# Side-chain changes in a nanobody against an OmpH family protein

The binder covers a mostly helical surface of an OmpH family outer membrane protein from Gammaproteobacteria, where nonpolar side chains lie among polar and charged ones. All structures and outcomes here come from computation, and no affinity has been measured.

Target: MKKMMILVAMWLLASSSVWAQSQPVIGIINLEQALFNTDAARALEENTRSQFRTDEERLERLNGELREIIERAQRDESIMSEDELRQLNSDAEEKQVQMQVIAERLQNAWNQRQQQFIESQRQFLGQAIEAVVQEGSYDIVLNAEAVAYFNNSFDITALVTAKLNELAR

Starting nanobody: QVQLVESGGGLVQAGGSLRLSCVVSGSIFVGFMMGWYRQAPGKQRELVAAIIIRGITKYVDSVKGRFTISKDNAKKTVYLQMNSLKPEDTADYFCNLQYFVDPDDSVWGQGTQVTVSS

Predicted complex (target, then binder):
């Protein structure tokens, strides 16, 4: 995680000094949730799903064919020869190999698109947090991952998401 | 309906050995993953050893060199040979057969307890 979050936590400990006159305004943000709840993230998900539809349909078809092999073996095992059962096992394995190839391709493509999205949004995320901080007069903003517990009233994630959506227009 | 029946668990002294067996009731004895998980009290279930598609074997680091997974196609049985057992190997051991890409579609056995005394 980011070094900034550790430094902010240490600053909070230091702010217990006798010089503090008022309670600090504290915000808590889930950075990933802020990014992936945006309109841009939803559009990315819809575009990605549309682009991979053919592979998803192939996976669904292979899944159905494999399920039929398993059900046929369960139903007809007692009347099948050793050669027929060996062939069903070979057919099942071939379909499993094909499904693995497609699933790996989809996973890799999805991960790559998510990484590209995060990188494309990094500058806007910084700007959105700064704007929310100024508008709400926050003294400190912590990453939710660095906090063991917080009251929901500290959560600024949705505010940052809304600001990200504004900046993308 | 495919069922998995484990056997071979028990109480053993540290440094000892056990061999777990998992018999698959169905005629289709291939999968994305056929293997063993374990769950100690208060801990999450973890993968111990697996035979992955095309016969590749995987092991969690803590058991490498001590445990060996194998299968016998004729007996439709997956084995876990556990050598040099340690008290931290104490857990319920579960057989798992994953026919499909989605691991939530996998089949689980009932489990067999392994207890390693010090």
């Amino acid at each position: 995680m980011k070094k900034m979050m550790i430094l902010v936590a240490m600053w909070l400990l230091a702010s217990s000094s006798v010089w503090a006159q008022s309670q600090p305004v504290i915000g808590i943000i889930n950075l990933e949730q802020a990014l992936f709840n945006t309109d841009a993230a939803r559009a990315l998900e819809e575009n990605t799903r549309s682009q991979f539809r053919t592979d998803e349909e192939r996976l669904e078809r292979l899944n159905g064919e494999l399920r039929e092999i398993i059900e046929r073996a369960q139903r007809d095992e007692s009347i099948m020869s050793e050669d027929e059962l060996r062939q069903l096992n070979s057919d099942a394995e071939e379909k499993q190999v094909q499904m693995q190839v497609i699933a790996e391709r989809l996973q890799n493509a999805w991960n790559q698109r998510q990484q590209q999205f995060i990188e494309s949004q990094r500058q806007f995320l910084g700007q959105a947090i700064e704007a929310v901080v100024q508008e709400g007069s926050y003294d400190i903003v912590l990453n939710a991952e660095a906090v063991a517990y917080f009251n929901n009233s500290f959560d600024i994630t949705a505010l940052v998401t809304a600001k990200l959506n504004e900046l993308a227009r | 309906q495919v069922q998995l029946v484990e056997s071979g668990g028990g109480l053993v002294q540290a440094g000892g050995s056990l061999r777990l067996s998992c018999v698959v009731s169905g005629s289709i004895f291939v999968g994305f993953m056929m293997g063993w998980y374990r769950q100690a009290p208060g801990k999450q279930r973890e993968l111990v050893a697996a035979i992955i598609i095309r016969g590749i074997t995987k092991y969690v680091d803590s058991v490498k060199g001590r445990f060996t997974i194998s299968k016998d196609n004729a007996k439709k049985t997956v084995y876990l040979q556990m050598n040099s057992l340690k008290p931290e190997d104490t857990a319920d051991y579960f057989c798992n057969l994953q026919y499909f890409v989605d691991p939530d579609d996998s089949v689980w056995g009932q489990g067999t307890q392994v207890t390693v005394s010090s």

Numbering is sequential along each chain, with no antibody scheme. Every change is in the binder, and each mutant is compared with the template, the best design so far.

## F29L, V30I and I53K

What follows from pairing F29L and V30I in CDR1 with I53K in CDR2?

Result: Predicted affinity is much lower. In the template, F29's backbone hydrogen-bonds to target N89, V30 rests against target A92 and E93, and I53 against target Q96 and V97. The mutant cannot be placed reliably, and no single change can be blamed.

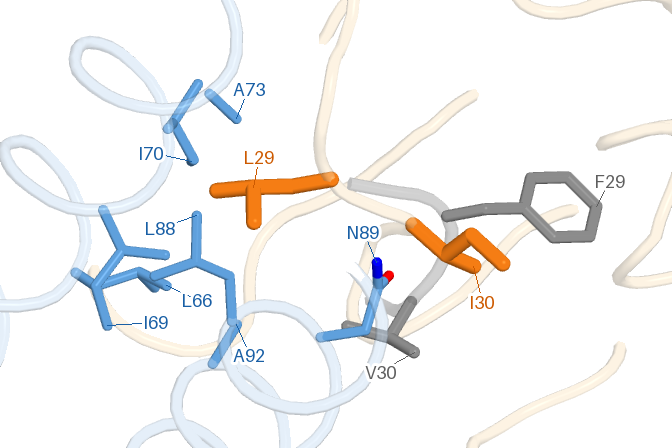
V30I and F29L overlaid on the earlier pose, with old side chains gray, new ones orange and target residues, including N89 and A92, blue. These views use one predicted model apiece and draw its polar contacts as dashes; some don't hold up in repeat predictions, and the text doesn't count them.

## V30F

How does phenylalanine fare at position 30?

Result: The change is computed to be strongly unfavorable. Valine's fit against target A92 and E93 gives way to an uncertain binding mode, perhaps because the ring is too large to sit so close to the helix.

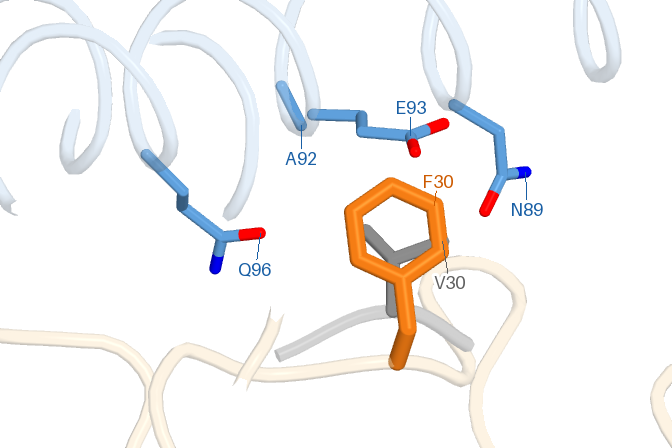
V30F with target A92, E93 and Q96.

## F32Y

What does an added hydroxyl do at CDR1 position 32?

Result: Predicted binding is reduced. F32 touches target Q96, M99 and Q100, while tyrosine keeps only Q100. A polar group may be awkward to accommodate beside the methionine.

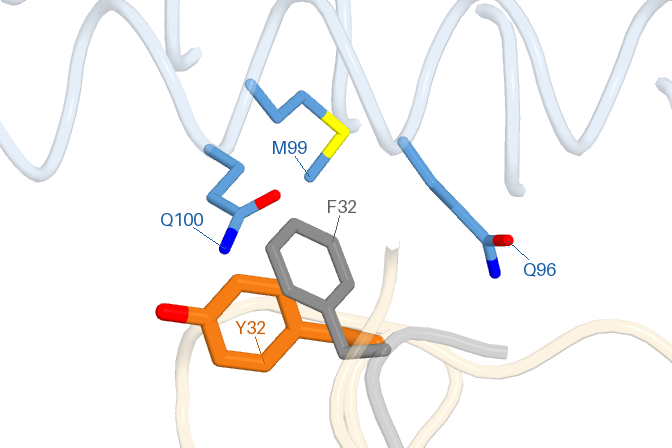
F32Y with target Q96, M99 and Q100.

## D105E

Does the length of the acidic side chain at CDR3 position 105 matter?

Result: Predicted affinity is higher, and D105E enters the template. Both acids form a salt bridge with target R67, but glutamate's extra methylene may allow a more relaxed geometry. The gain comes even though binder I53 loses contact with target Q96.

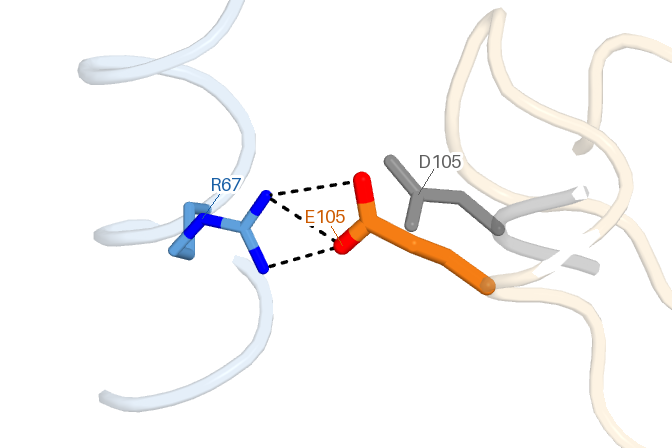
D105E with target R67.

## Y99H

What happens with histidine's smaller ring at CDR3 position 99?

Result: Predicted binding is sharply reduced. Like tyrosine, histidine touches target I70 and hydrogen-bonds through its backbone to target Q96. Binder R54 even gains a salt bridge to target E104, so the contacts do not explain the loss.

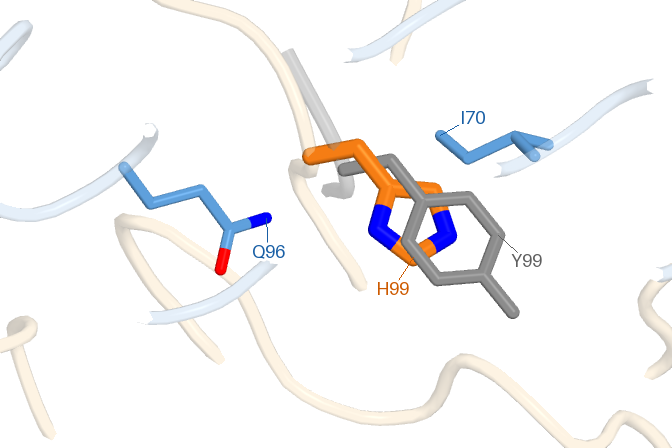
Y99H with target I70 and Q96.

## F100L

How does leucine compare with phenylalanine at CDR3 position 100?

Result: Predicted affinity is far lower. F100 lies across target L66, R67 and I70, whereas the mutant finds no dependable placement. A broad, flat ring probably covers this patch better than a smaller branched chain.

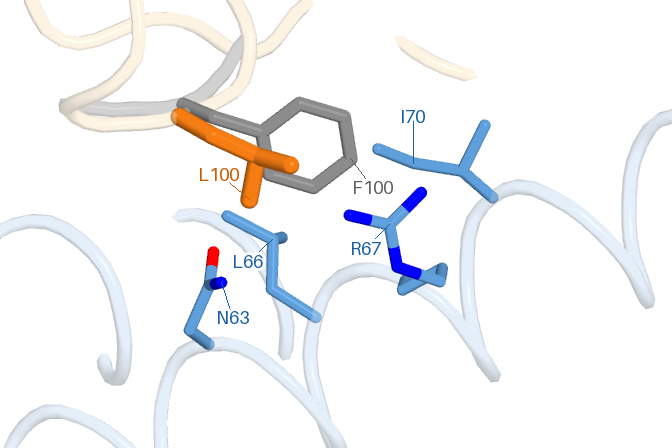
F100L with target N63, L66, R67 and I70.

## F32H

What is the effect of histidine at position 32?

Result: This change is computed to be highly unfavorable. Phenylalanine's packing against target Q96, M99 and Q100 has no trustworthy counterpart in the mutant. Together with F32Y, this suggests that the site dislikes polar rings.

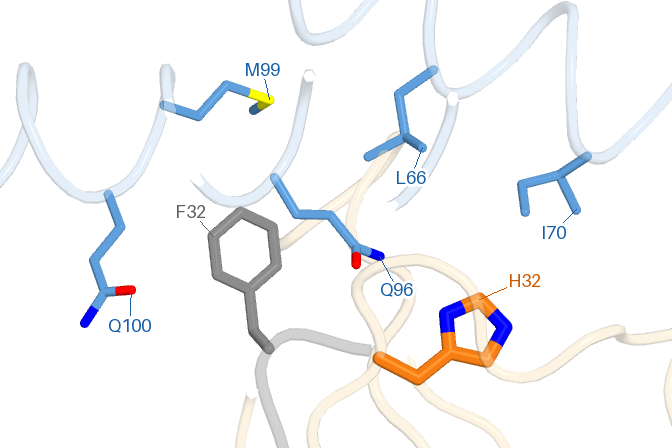
F32H overlaid on the earlier pose, with target Q96, M99 and Q100.

## I28L, F29M and I53V

What comes of three nonpolar swaps across CDR1 and CDR2?

Result: Predicted binding is reduced. L28 keeps isoleucine's contacts with target I70, A73, L88 and N89, and M29 keeps the backbone bond to N89. V53 adds target Q96 to V97 and Q100. Nothing here accounts for the decline or singles out one change.

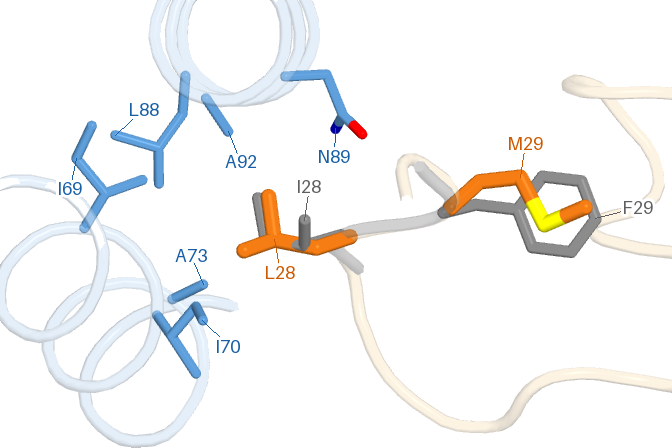
I28L and F29M with target I70, A73, L88 and N89.

## F29L

How does F29L behave on its own?

Result: Predicted affinity is much lower, and the complex cannot be modelled with confidence. F29 bonds to target N89 through its backbone, which leucine could also do, so the cause is unclear. This change may have contributed to the first mutant's loss.

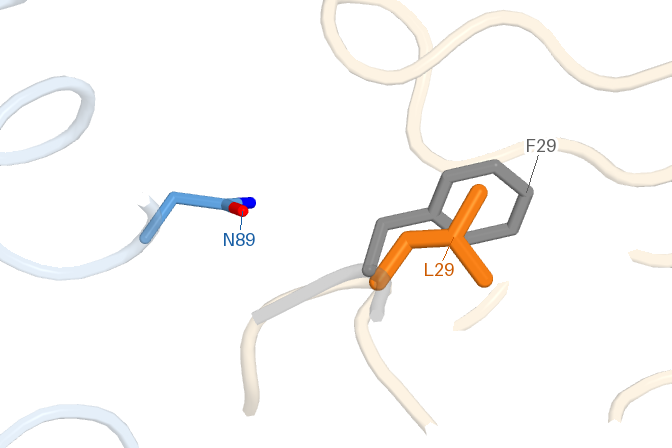
F29L with target N89.

## I28Y

What does an aromatic side chain do at CDR1 position 28?

Result: The change is computed to be very unfavorable. I28 nestles among target I70, A73, L88 and N89, but the tyrosine mutant has no reliable binding mode. This largely nonpolar hollow probably lacks room for the ring and its hydroxyl.

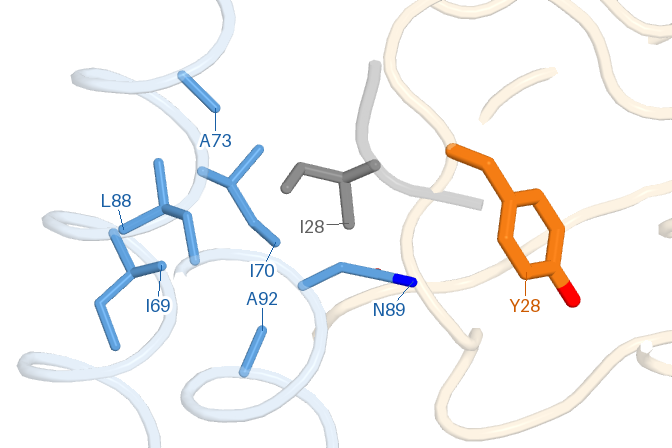
I28Y with target I70, A73, L88 and N89.

## I28L, I53V and Q98R

How do I28L and I53V fare alongside Q98R in CDR3?

Result: Predicted binding is essentially unchanged, so the template stays. L28 again fills the hollow, V53 adds target Q96, and R98 grazes Q96 where glutamine had no steady partner. Binder K76 gains a salt bridge to target E77, while binder S27 loses its bonds to E77 and N89, effects that may offset each other.

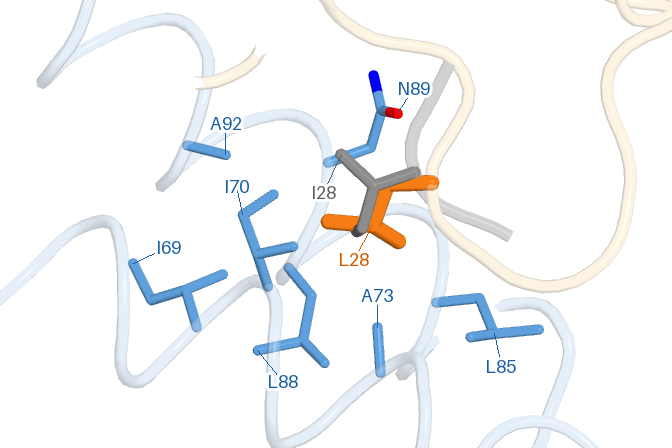
I28L with target I70, A73, L88 and N89.

## I28Q, F29E and I53W

What follows from two polar residues in CDR1 and a tryptophan in CDR2?

Result: Predicted affinity is far lower. The template's contacts, I28 in the hollow, F29 with target N89 and I53 with target V97 and Q100, give way to an uncertain arrangement. Buried polarity or excess bulk could be responsible, but the changes cannot be separated.

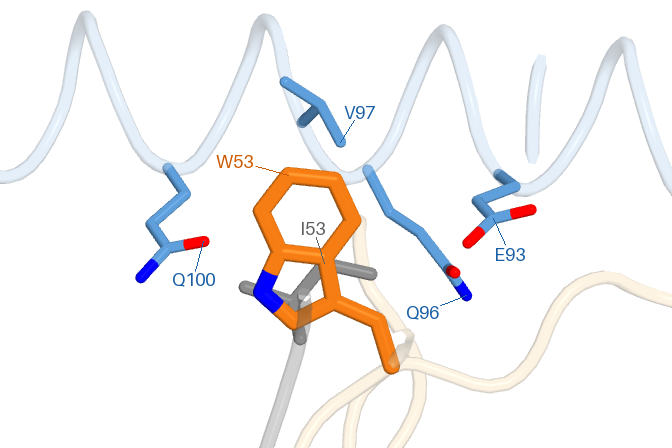
I53W overlaid on the earlier pose, with target Q96, V97 and Q100.

## G26V, F29M and F32I

What happens when CDR1 takes valine, methionine and isoleucine together?

Result: Predicted binding is improved, and all three changes join D105E in the template. Glycine only brushed target E77, whereas V26 rests against target A73 and Q74. M29 retains the backbone bond to target N89. I32 keeps target Q96, giving up M99 and Q100 but staying nonpolar.

Binder R54 also gains a backbone hydrogen bond with target E93, and binder K76 a salt bridge to E77. Valine's added packing plausibly helps, though the credit belongs to the set.

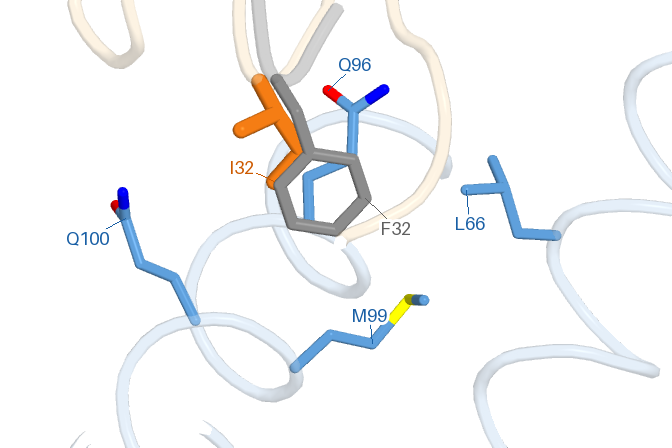
F32I with target Q96, M99 and Q100.

## S27L, I32A and I53Y

How do S27L and I32A in CDR1 combine with I53Y in CDR2?

Result: The combination is computed to be strongly unfavorable and yields no credible placement. Leucine lacks the hydroxyl that S27 offers target E77, alanine has less surface for target Q96, and tyrosine may crowd I53's site at target Q96, V97 and Q100. Any of these could matter.

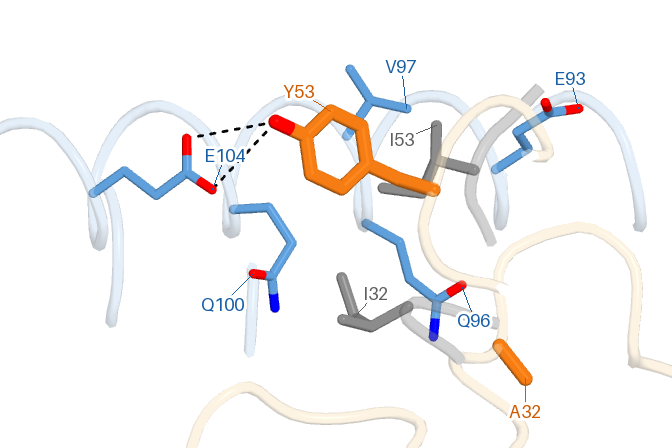
I53Y and I32A with target Q96, V97 and Q100.

## M29F, V30G and Y99R

What comes of restoring F29 while adding V30G and Y99R?

Result: Predicted affinity is lower. F29 keeps the backbone bond to target N89, and R99 keeps tyrosine's contacts with target I70 and Q96. G30 loses valine's packing against target A92 and E93 and its backbone bond to Q96, while binder V26 leaves target A73 and Q74. CDR1 may be less firmly seated, though no change is isolated.

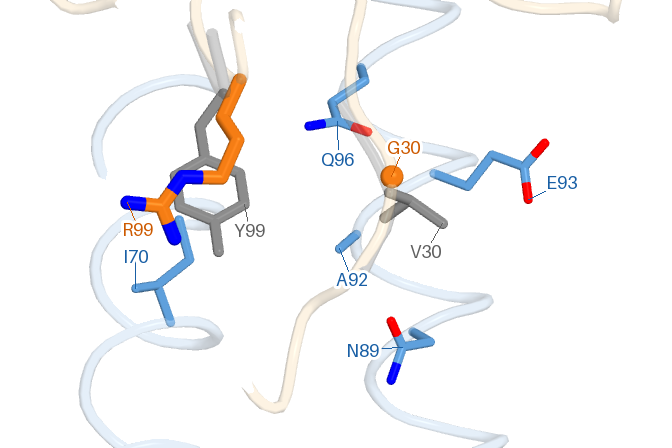
Y99R and V30G with target I70, A92, E93 and Q96.

## What this target wants from a binder

The best design carries G26V, F29M, F32I and D105E. Its predicted affinity is much higher than the starting nanobody's, with moderate confidence in the modelled interface.

Final nanobody: QVQLVESGGGLVQAGGSLRLSCVVSVSIMVGIMMGWYRQAPGKQRELVAAIIIRGITKYVDSVKGRFTISKDNAKKTVYLQMNSLKPEDTADYFCNLQYFVDPDESVWGQGTQVTVSS

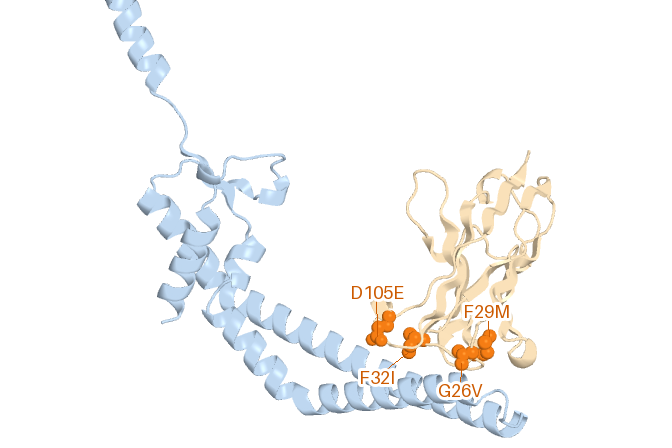
The final complex, with the target pale blue, the binder pale orange and side chains that differ from the start as orange spheres.

In CDR1, the predictions favor aliphatic side chains that fit closely: I28 in the hollow formed by target I70, A73 and L88, and V30 against target A92 and E93. V26 and a nonpolar residue at 32 fit this pattern, though V26, M29 and I32 are supported only as a group. Binder S27 supplies hydrogen bonds to target E77 and N89.

In CDR2, isoleucine at 53 covers target V97, with valine possibly tolerated. In CDR3, the predictions favor Y99 and F100 around target I70 and L66, and glutamate at 105 opposite target R67.

They argue against bulky rings at binder positions 28 and 30, polar rings at 32, histidine at 99, and leucine at 29 or 100. Even a swap that preserves its contacts can lower predicted affinity on this surface.